Reading a nanobody interface on a DUF86 domain-containing protein

A histidine sits on a helix of this bacterial DUF86 domain-containing protein, amid a surface of methionines, threonines and glutamates with a proline-bearing loop nearby. The binder facing it is a nanobody of 123 residues, numbered sequentially rather than by an antibody scheme. All structures here are predicted, and every change in binding is a model's judgment of them, with nothing measured.

The target sequence is: MKDRYIFIAAALESIELIQSYIEGYDLTGFLADRKTQDAVIRNLEIIGQALKDFGIETLLAEQPNMPWREIAGMRNVLAHEYLGVDSVMVWETVQTHLDTLQQALETIMEQPNL

The starting nanobody is: QVQLQESGGGLVQAGGSLRLSCTTSGLTEFILLTSWFRQAPGEEREFVGAIRQRSGSTDYADSVKGRFTISRDNAKNTFYLQMNSLKTEDTAVYYCAAALVYGSRNEKYYDYWGQGTQVTVSS

This is the structural model for those sequences.
Amino acid sequence: MKDRYIFIAAALESIELIQSYIEGYDLTGFLADRKTQDAVIRNLEIIGQALKDFGIETLLAEQPNMPWREIAGMRNVLAHEYLGVDSVMVWETVQTHLDTLQQALETIMEQPNL
Amino acid sequence: QVQLQESGGGLVQAGGSLRLSCTTSGLTEFILLTSWFRQAPGEEREFVGAIRQRSGSTDYADSVKGRFTISRDNAKNTFYLQMNSLKTEDTAVYYCAAALVYGSRNEKYYDYWGQGTQVTVSS
């Protein structure tokens, strides 16, 4: 149980990387920067896999009002959309979920006896 | 989890108009994309149109472009499909759907679906 927290830490690190990469951007700036788009997509995939490795049922038990299954499934969605990834949807995913996800994961990290 | 409920279906003559509603509840703050799909008897379900939650931008299938309009009322957690200049080939069960993390025209990305509402266009 306790060693599973490396997956929460990995997800939090990727969230912080995304936040750093897009600092100062609006949608127009993000759409013009393919390198940043690729870096954000990679980190979203890492987040999805880390949540799966931690355990979706545990996340649901701890924070039931989060779309954990959908967030975790993002890795498969993004990996299979390699040629057709819609960067507007990537931006919307980040803007809609990232801050709330960060807060939920930080709360879980503060409860090490899961 | 998100719940969706369609309403407003019915019988209408060709050339007429109809407005469908889809009310959402649950984890609605996480919705990125809401869409309408339709399925005629014996056919595969097909994309009709979508609206992005944050920007409000819309996308439509070529078969309905210029005749159908999607709009939303965030205060009511409801989005609409205004169908004008209806044709008999628009006859189908219409479904609303929501995607929370990524979405496109492909139905596989929609995590939550309504039960469907019948639209019948008579000649």

Each variant is built from and compared with the parent, the best design so far. Swaps are always in the binder, whose three binding loops are CDR1, CDR2 and CDR3.

What happens with F30Y/G103Y, which puts tyrosines in CDR1 and CDR3? Predicted binding is much weaker. The binder's F30 lies against target M66, P67, H97 and T100, whereas Y30 keeps only P67 and H97. Y103 hydrogen-bonds to target D86 and presses on M89, which the glycine only grazed, but binder R52 loses its contact with M89 and Y102 its packing against D86. Either swap could be responsible.

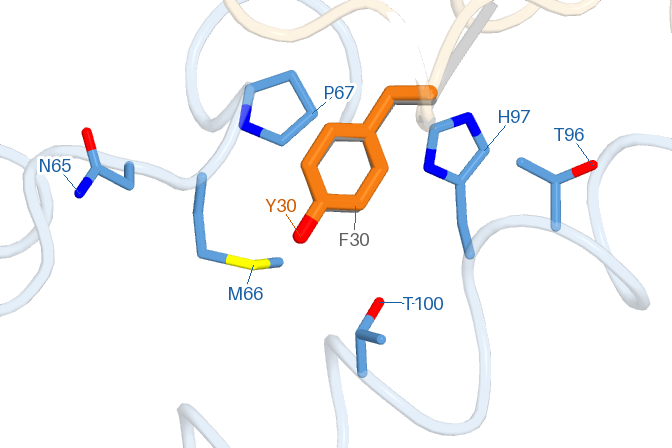
F30Y near target M66, P67, H97 and T100, with the old side chain gray, the new one orange and target residues blue. Each close-up shows one of several predicted models, with close polar atoms joined by dashes; the text follows the consensus of the predictions, so the two can differ.

How does R54T in CDR2 fare? It scores level with the parent, which stays. R54 lies along target E92 and Q95 and forms a salt bridge with E92. Threonine offers E92 a hydrogen bond instead, and binder R52 picks up a salt bridge to it, which may compensate.

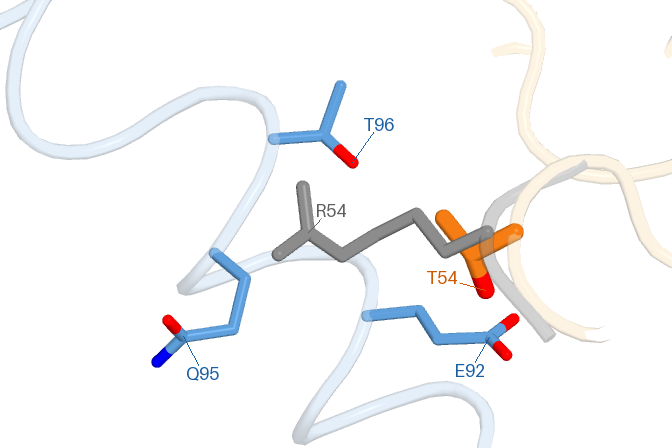
R54T beside target E92, Q95 and T96.

What about F30P in CDR1? This variant is far less likely to bind, by the model, which cannot place it reliably on the target. Proline removes the aromatic ring that spans target M66, P67, H97 and T100, and it also constrains the backbone. Either effect could explain the result.

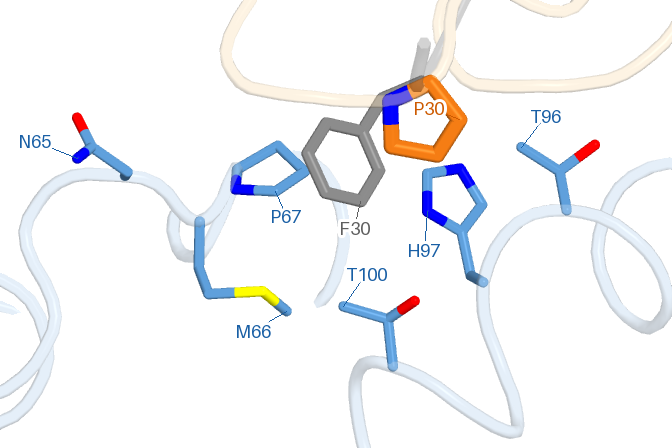
F30P laid onto the parent's pose, near target M66, P67, H97 and T100.

What does A99S/V101L do in CDR3? It underperforms in silico. Position 99 has no lasting target contact as either residue. L101, like the valine, touches target E70, I71 and H97 and hydrogen-bonds to T93 through the backbone. Elsewhere, binder F30 and R52 gain polar contacts while D111 slips off target E70. The contacts offer no clear explanation.

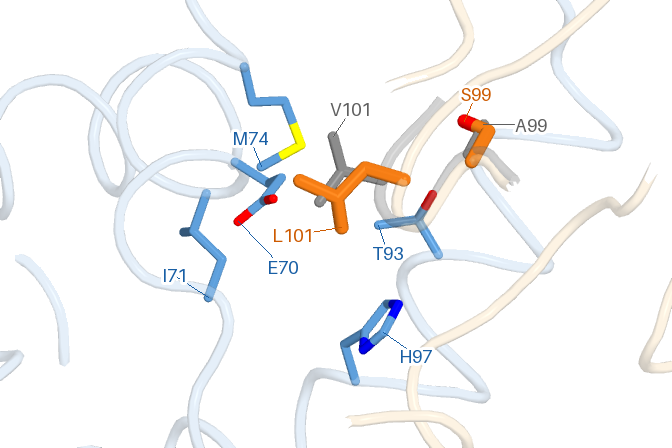
A99S/V101L, with target E70, I71, M74, T93 and H97.

How does alanine compare with arginine in R54A? Predicted binding is about the same, and the parent stays. A54 still touches target E92 but gives up the salt bridge and the contact with Q95. Binder R52 again pairs with E92, so R54 seems dispensable, at least while another arginine can stand in.

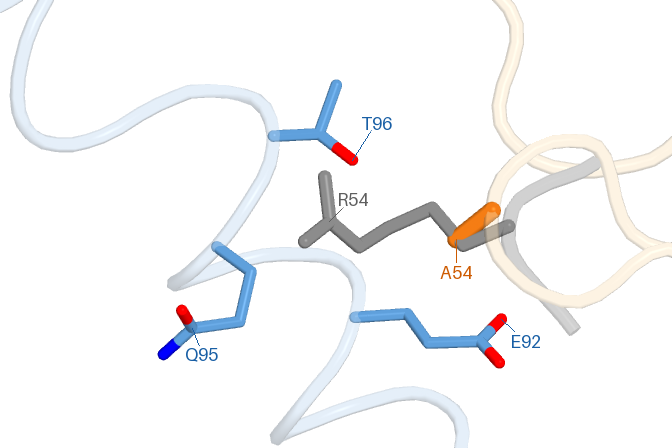
R54A beside target E92, Q95 and T96.

What follows from reversing a CDR3 charge with D111R? The swap is expected to hurt. D111 sits close to target E70, acid beside acid, and R111 turns that pairing into a salt bridge. Meanwhile, binder V101 loses contact with target H97, but that also happens with R54T at no apparent cost. The cause is unclear, and an attractive charge pair evidently does not guarantee a better prediction.

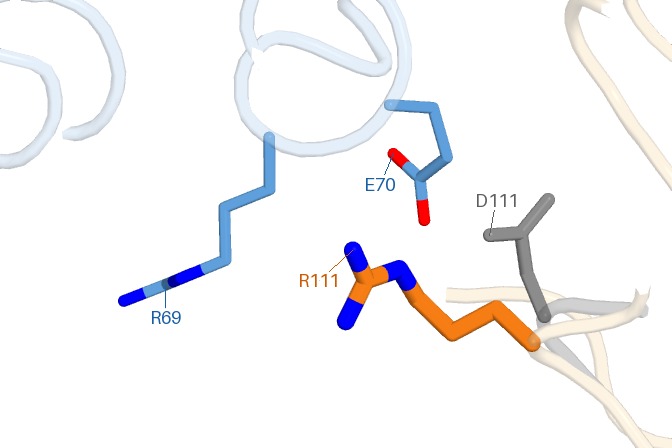
D111R next to target R69 and E70.

Where does S55R in CDR2 land? It scores roughly even with the parent and is not kept. Serine only brushes target E92, while arginine reaches both E92 and the target's L27, without forming a salt bridge. Binder Y102 also gains contact with target V85. The added contacts bring no evident benefit.

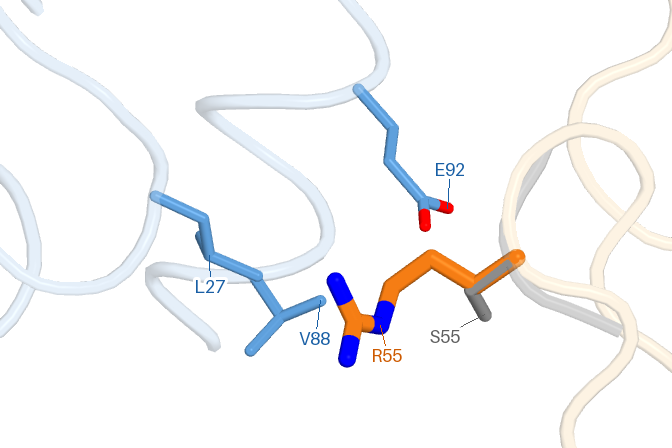
S55R among target L27, V88 and E92.

What is the effect of L100H in CDR3? It scores far below the parent, and the model settles on no dependable binding arrangement. L100 rests against target P67 and E70, with a backbone hydrogen bond to H97. A flat, polar histidine probably fills this spot less well than a branched, nonpolar leucine.

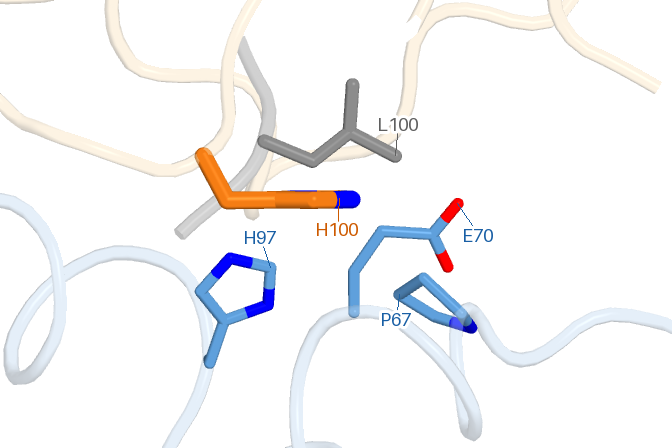
L100H laid onto the parent's pose, near target P67, E70 and H97.

What comes of removing a CDR3 hydroxyl with Y102F? Predicted binding is stronger, and this variant becomes the parent. Y102 contacts target V77, E81, D86 and M89 and hydrogen-bonds to the backbone of D86. F102 instead settles among M74, V77, L78, V85, M89, V90 and T93, with a backbone hydrogen bond to T93. This largely hydrophobic pocket plausibly suits a nonpolar ring. The surroundings shift too: binder K108 gains a salt bridge to target E81, Y109 loses its hydrogen bond there, and V101 leaves target I71 and H97.

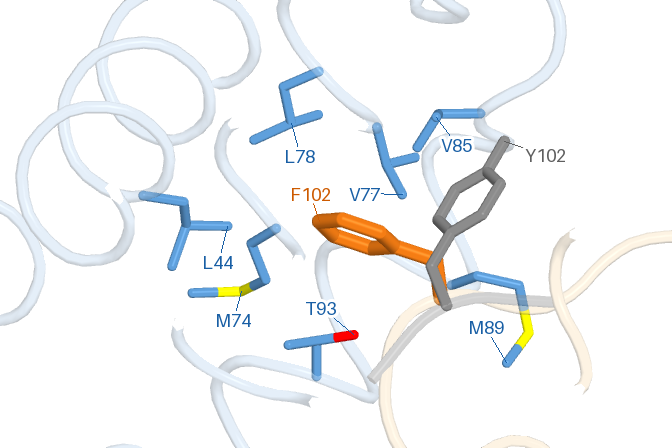
Y102F among target L44, M74, V77, L78, V85, M89 and T93.

How does R52L in CDR2 turn out? It outperforms the parent in silico and is carried forward. In the starting design, R52 forms a salt bridge with target D86 and lies against V88 and M89. L52 contacts M89 and E92 instead. A compact nonpolar side chain may suit the methionine well enough to outweigh the lost charge pair.

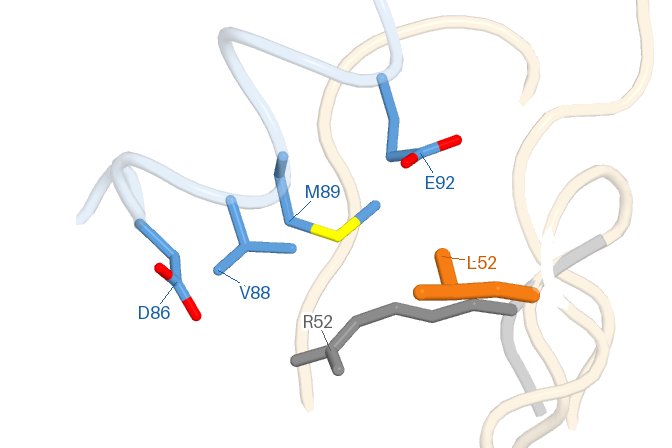
R52L near target D86, V88, M89 and E92.

What does removing a CDR1 charge with E29N do? Predicted binding hardly changes, so the parent stays. Glutamate and asparagine both merely skim target T96, which suggests that this position lies at the fringe of the interface.

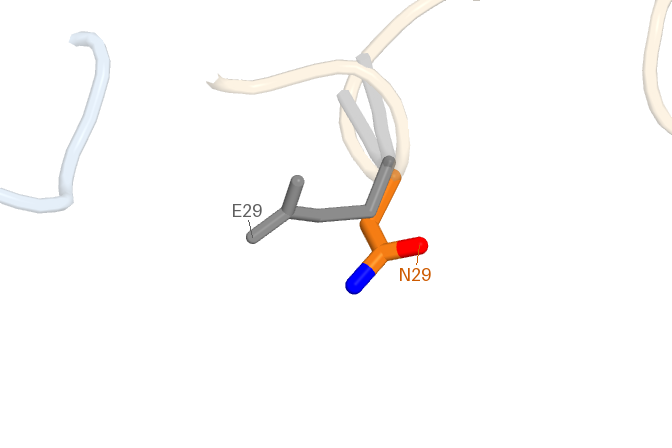
E29N, with no target residue close enough to be drawn.

How about R54V/V101F, spanning CDR2 and CDR3? The pair is expected to hurt substantially. V54 loses the salt bridge to target E92 and the contact with Q95. F101 keeps the valine's contacts with target E70, M74 and T93 and adds I71 and H97. The larger ring may crowd the site, and since smaller residues at 54 were tolerated earlier, it is the natural suspect. However, binder R52 is no longer there to pair with E92, so the blame cannot be assigned.

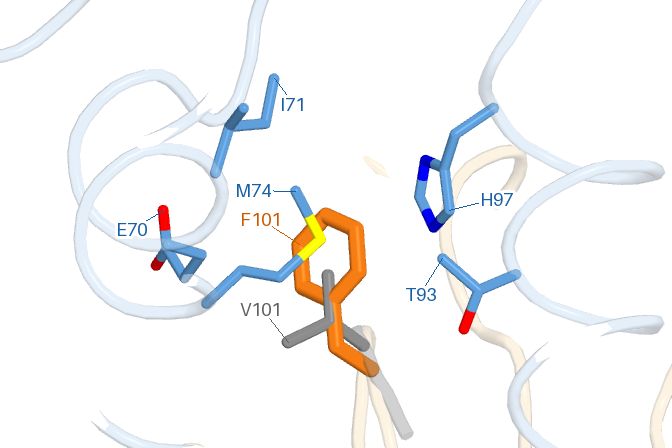
V101F among target E70, I71, M74, T93 and H97.

What happens when L32A shortens a CDR1 side chain? The variant is much less likely to bind, by the model. L32 covers target M89, E92, T93 and T96, whereas alanine scarcely reaches M89. Binder R54 and S55 gain backbone hydrogen bonds to E92, but R54 loses its salt bridge and L52 its contact there. The leucine's bulk probably fills space against this helix that alanine leaves empty.

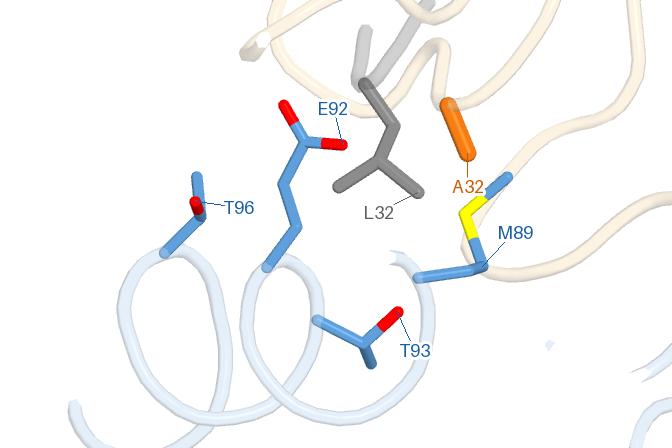
L32A facing target M89, E92, T93 and T96.

What does F102Y do, now that the parent carries L52? It scores about the same, and F102 stays. Tyrosine regains the hydrogen bond to the backbone of target D86 and keeps the backbone bond to T93, but leaves M74, L78 and V90. Binder K108 also loses its salt bridge to target E81. The two rings seem to trade polar for hydrophobic contact, so phenylalanine's earlier advantage may be modest or depend on its neighbors.

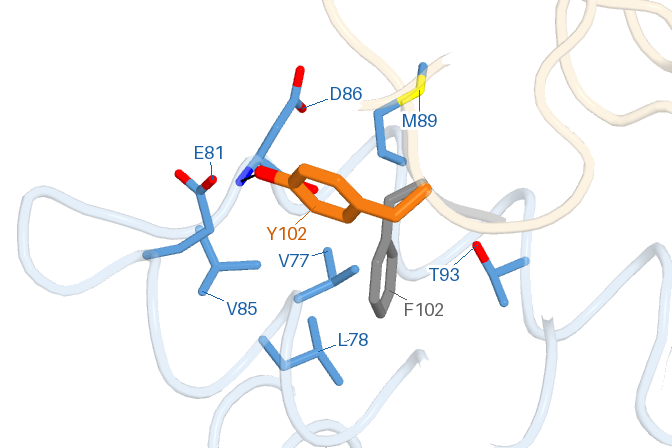
F102Y among target V77, L78, E81, V85, D86, M89 and T93.

How does L32I/Y109M, in CDR1 and CDR3, compare? It scores above the parent and replaces it. I32 covers the same target M89, E92, T93 and T96 as leucine. M109 keeps the tyrosine's contact with target V77 but drops its hydrogen bond to E81. Binder F102 gains contact with M89, while L52 leaves E92 and K108 loses its salt bridge to E81. A closer nonpolar fit is a possible reason, though neither swap is tested alone.

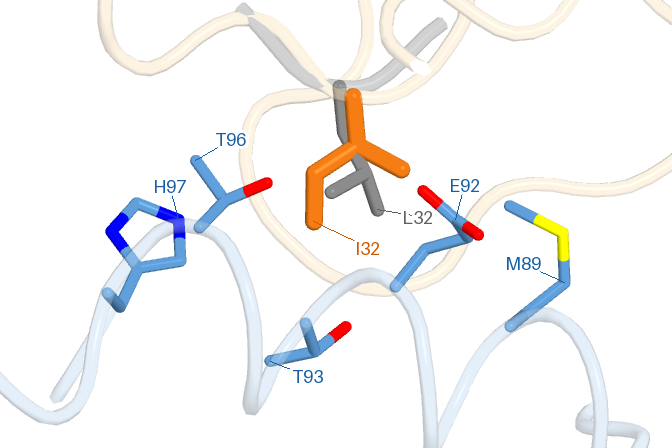
L32I facing target M89, E92, T93, T96 and H97.

What results from F30D/L100G, in CDR1 and CDR3? Predicted binding is far weaker, and the model finds no trustworthy placement. In the parent, F30 and L100 both lean on target P67 and engage H97. Aspartate puts a charge where a nonpolar ring was, and glycine removes a side chain altogether. Both plausibly undermine this patch, but their effects cannot be separated.

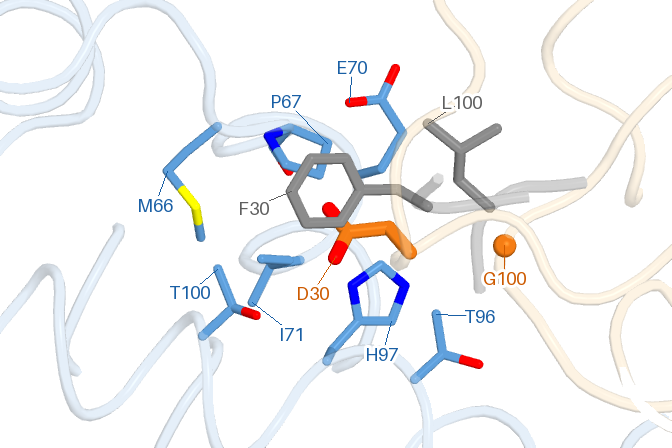
F30D/L100G laid onto the parent's pose, near target M66, P67, E70, H97 and T100.

What does reversing a CDR1 charge with E29K do? It is expected to make little difference, and the parent stays. Lysine, like glutamate and asparagine, makes only glancing contact with target T96, so charge here appears to matter little.

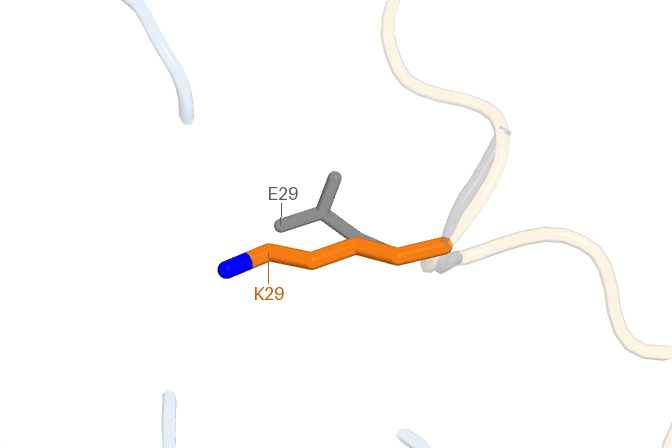
E29K, with no target residue close enough to be drawn.

The best design overall carries L32I/R52L/Y102F/Y109M. Its predicted binding is far stronger than that of the starting nanobody, and the model is confident in its interface.

Its sequence is: QVQLQESGGGLVQAGGSLRLSCTTSGLTEFIILTSWFRQAPGEEREFVGAILQRSGSTDYADSVKGRFTISRDNAKNTFYLQMNSLKTEDTAVYYCAAALVFGSRNEKMYDYWGQGTQVTVSS

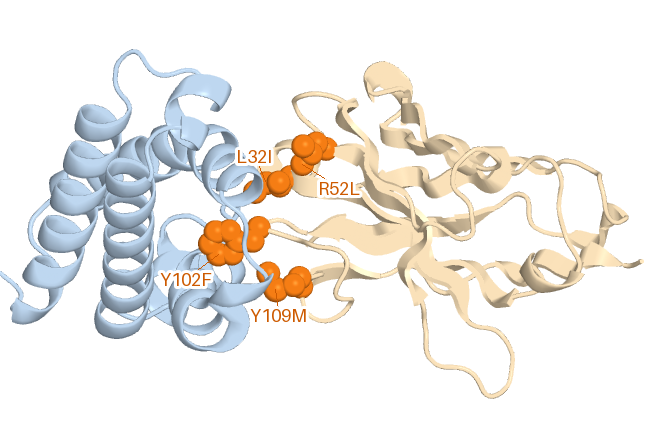
The final complex, with the target pale blue, the binder pale orange and side chains that differ from the start as orange spheres.

For this target, the predictions favor well-fitted nonpolar side chains. Binder F30 and L100 appear to anchor the patch around target P67 and H97. Position 32 calls for a branched residue, leucine or isoleucine, against the helix from target M89 to T96, with leucine at 52 also meeting M89. An aromatic ring at 102 serves the hydrophobic area around target V77 and V85, with phenylalanine ahead of tyrosine in one setting and level in another. Valine remains the supported choice at 101, although larger residues were tried only alongside other swaps, and methionine at 109 is compatible with target V77.

The predictions are more forgiving at binder positions 29 and 55, and at 54 while R52 is present. They argue against proline at 30, histidine at 100, alanine at 32 and arginine at 111, and give no support to other replacements of F30 or L100. Above all, they caution against choosing a swap simply because it adds a salt bridge or touches more of the target.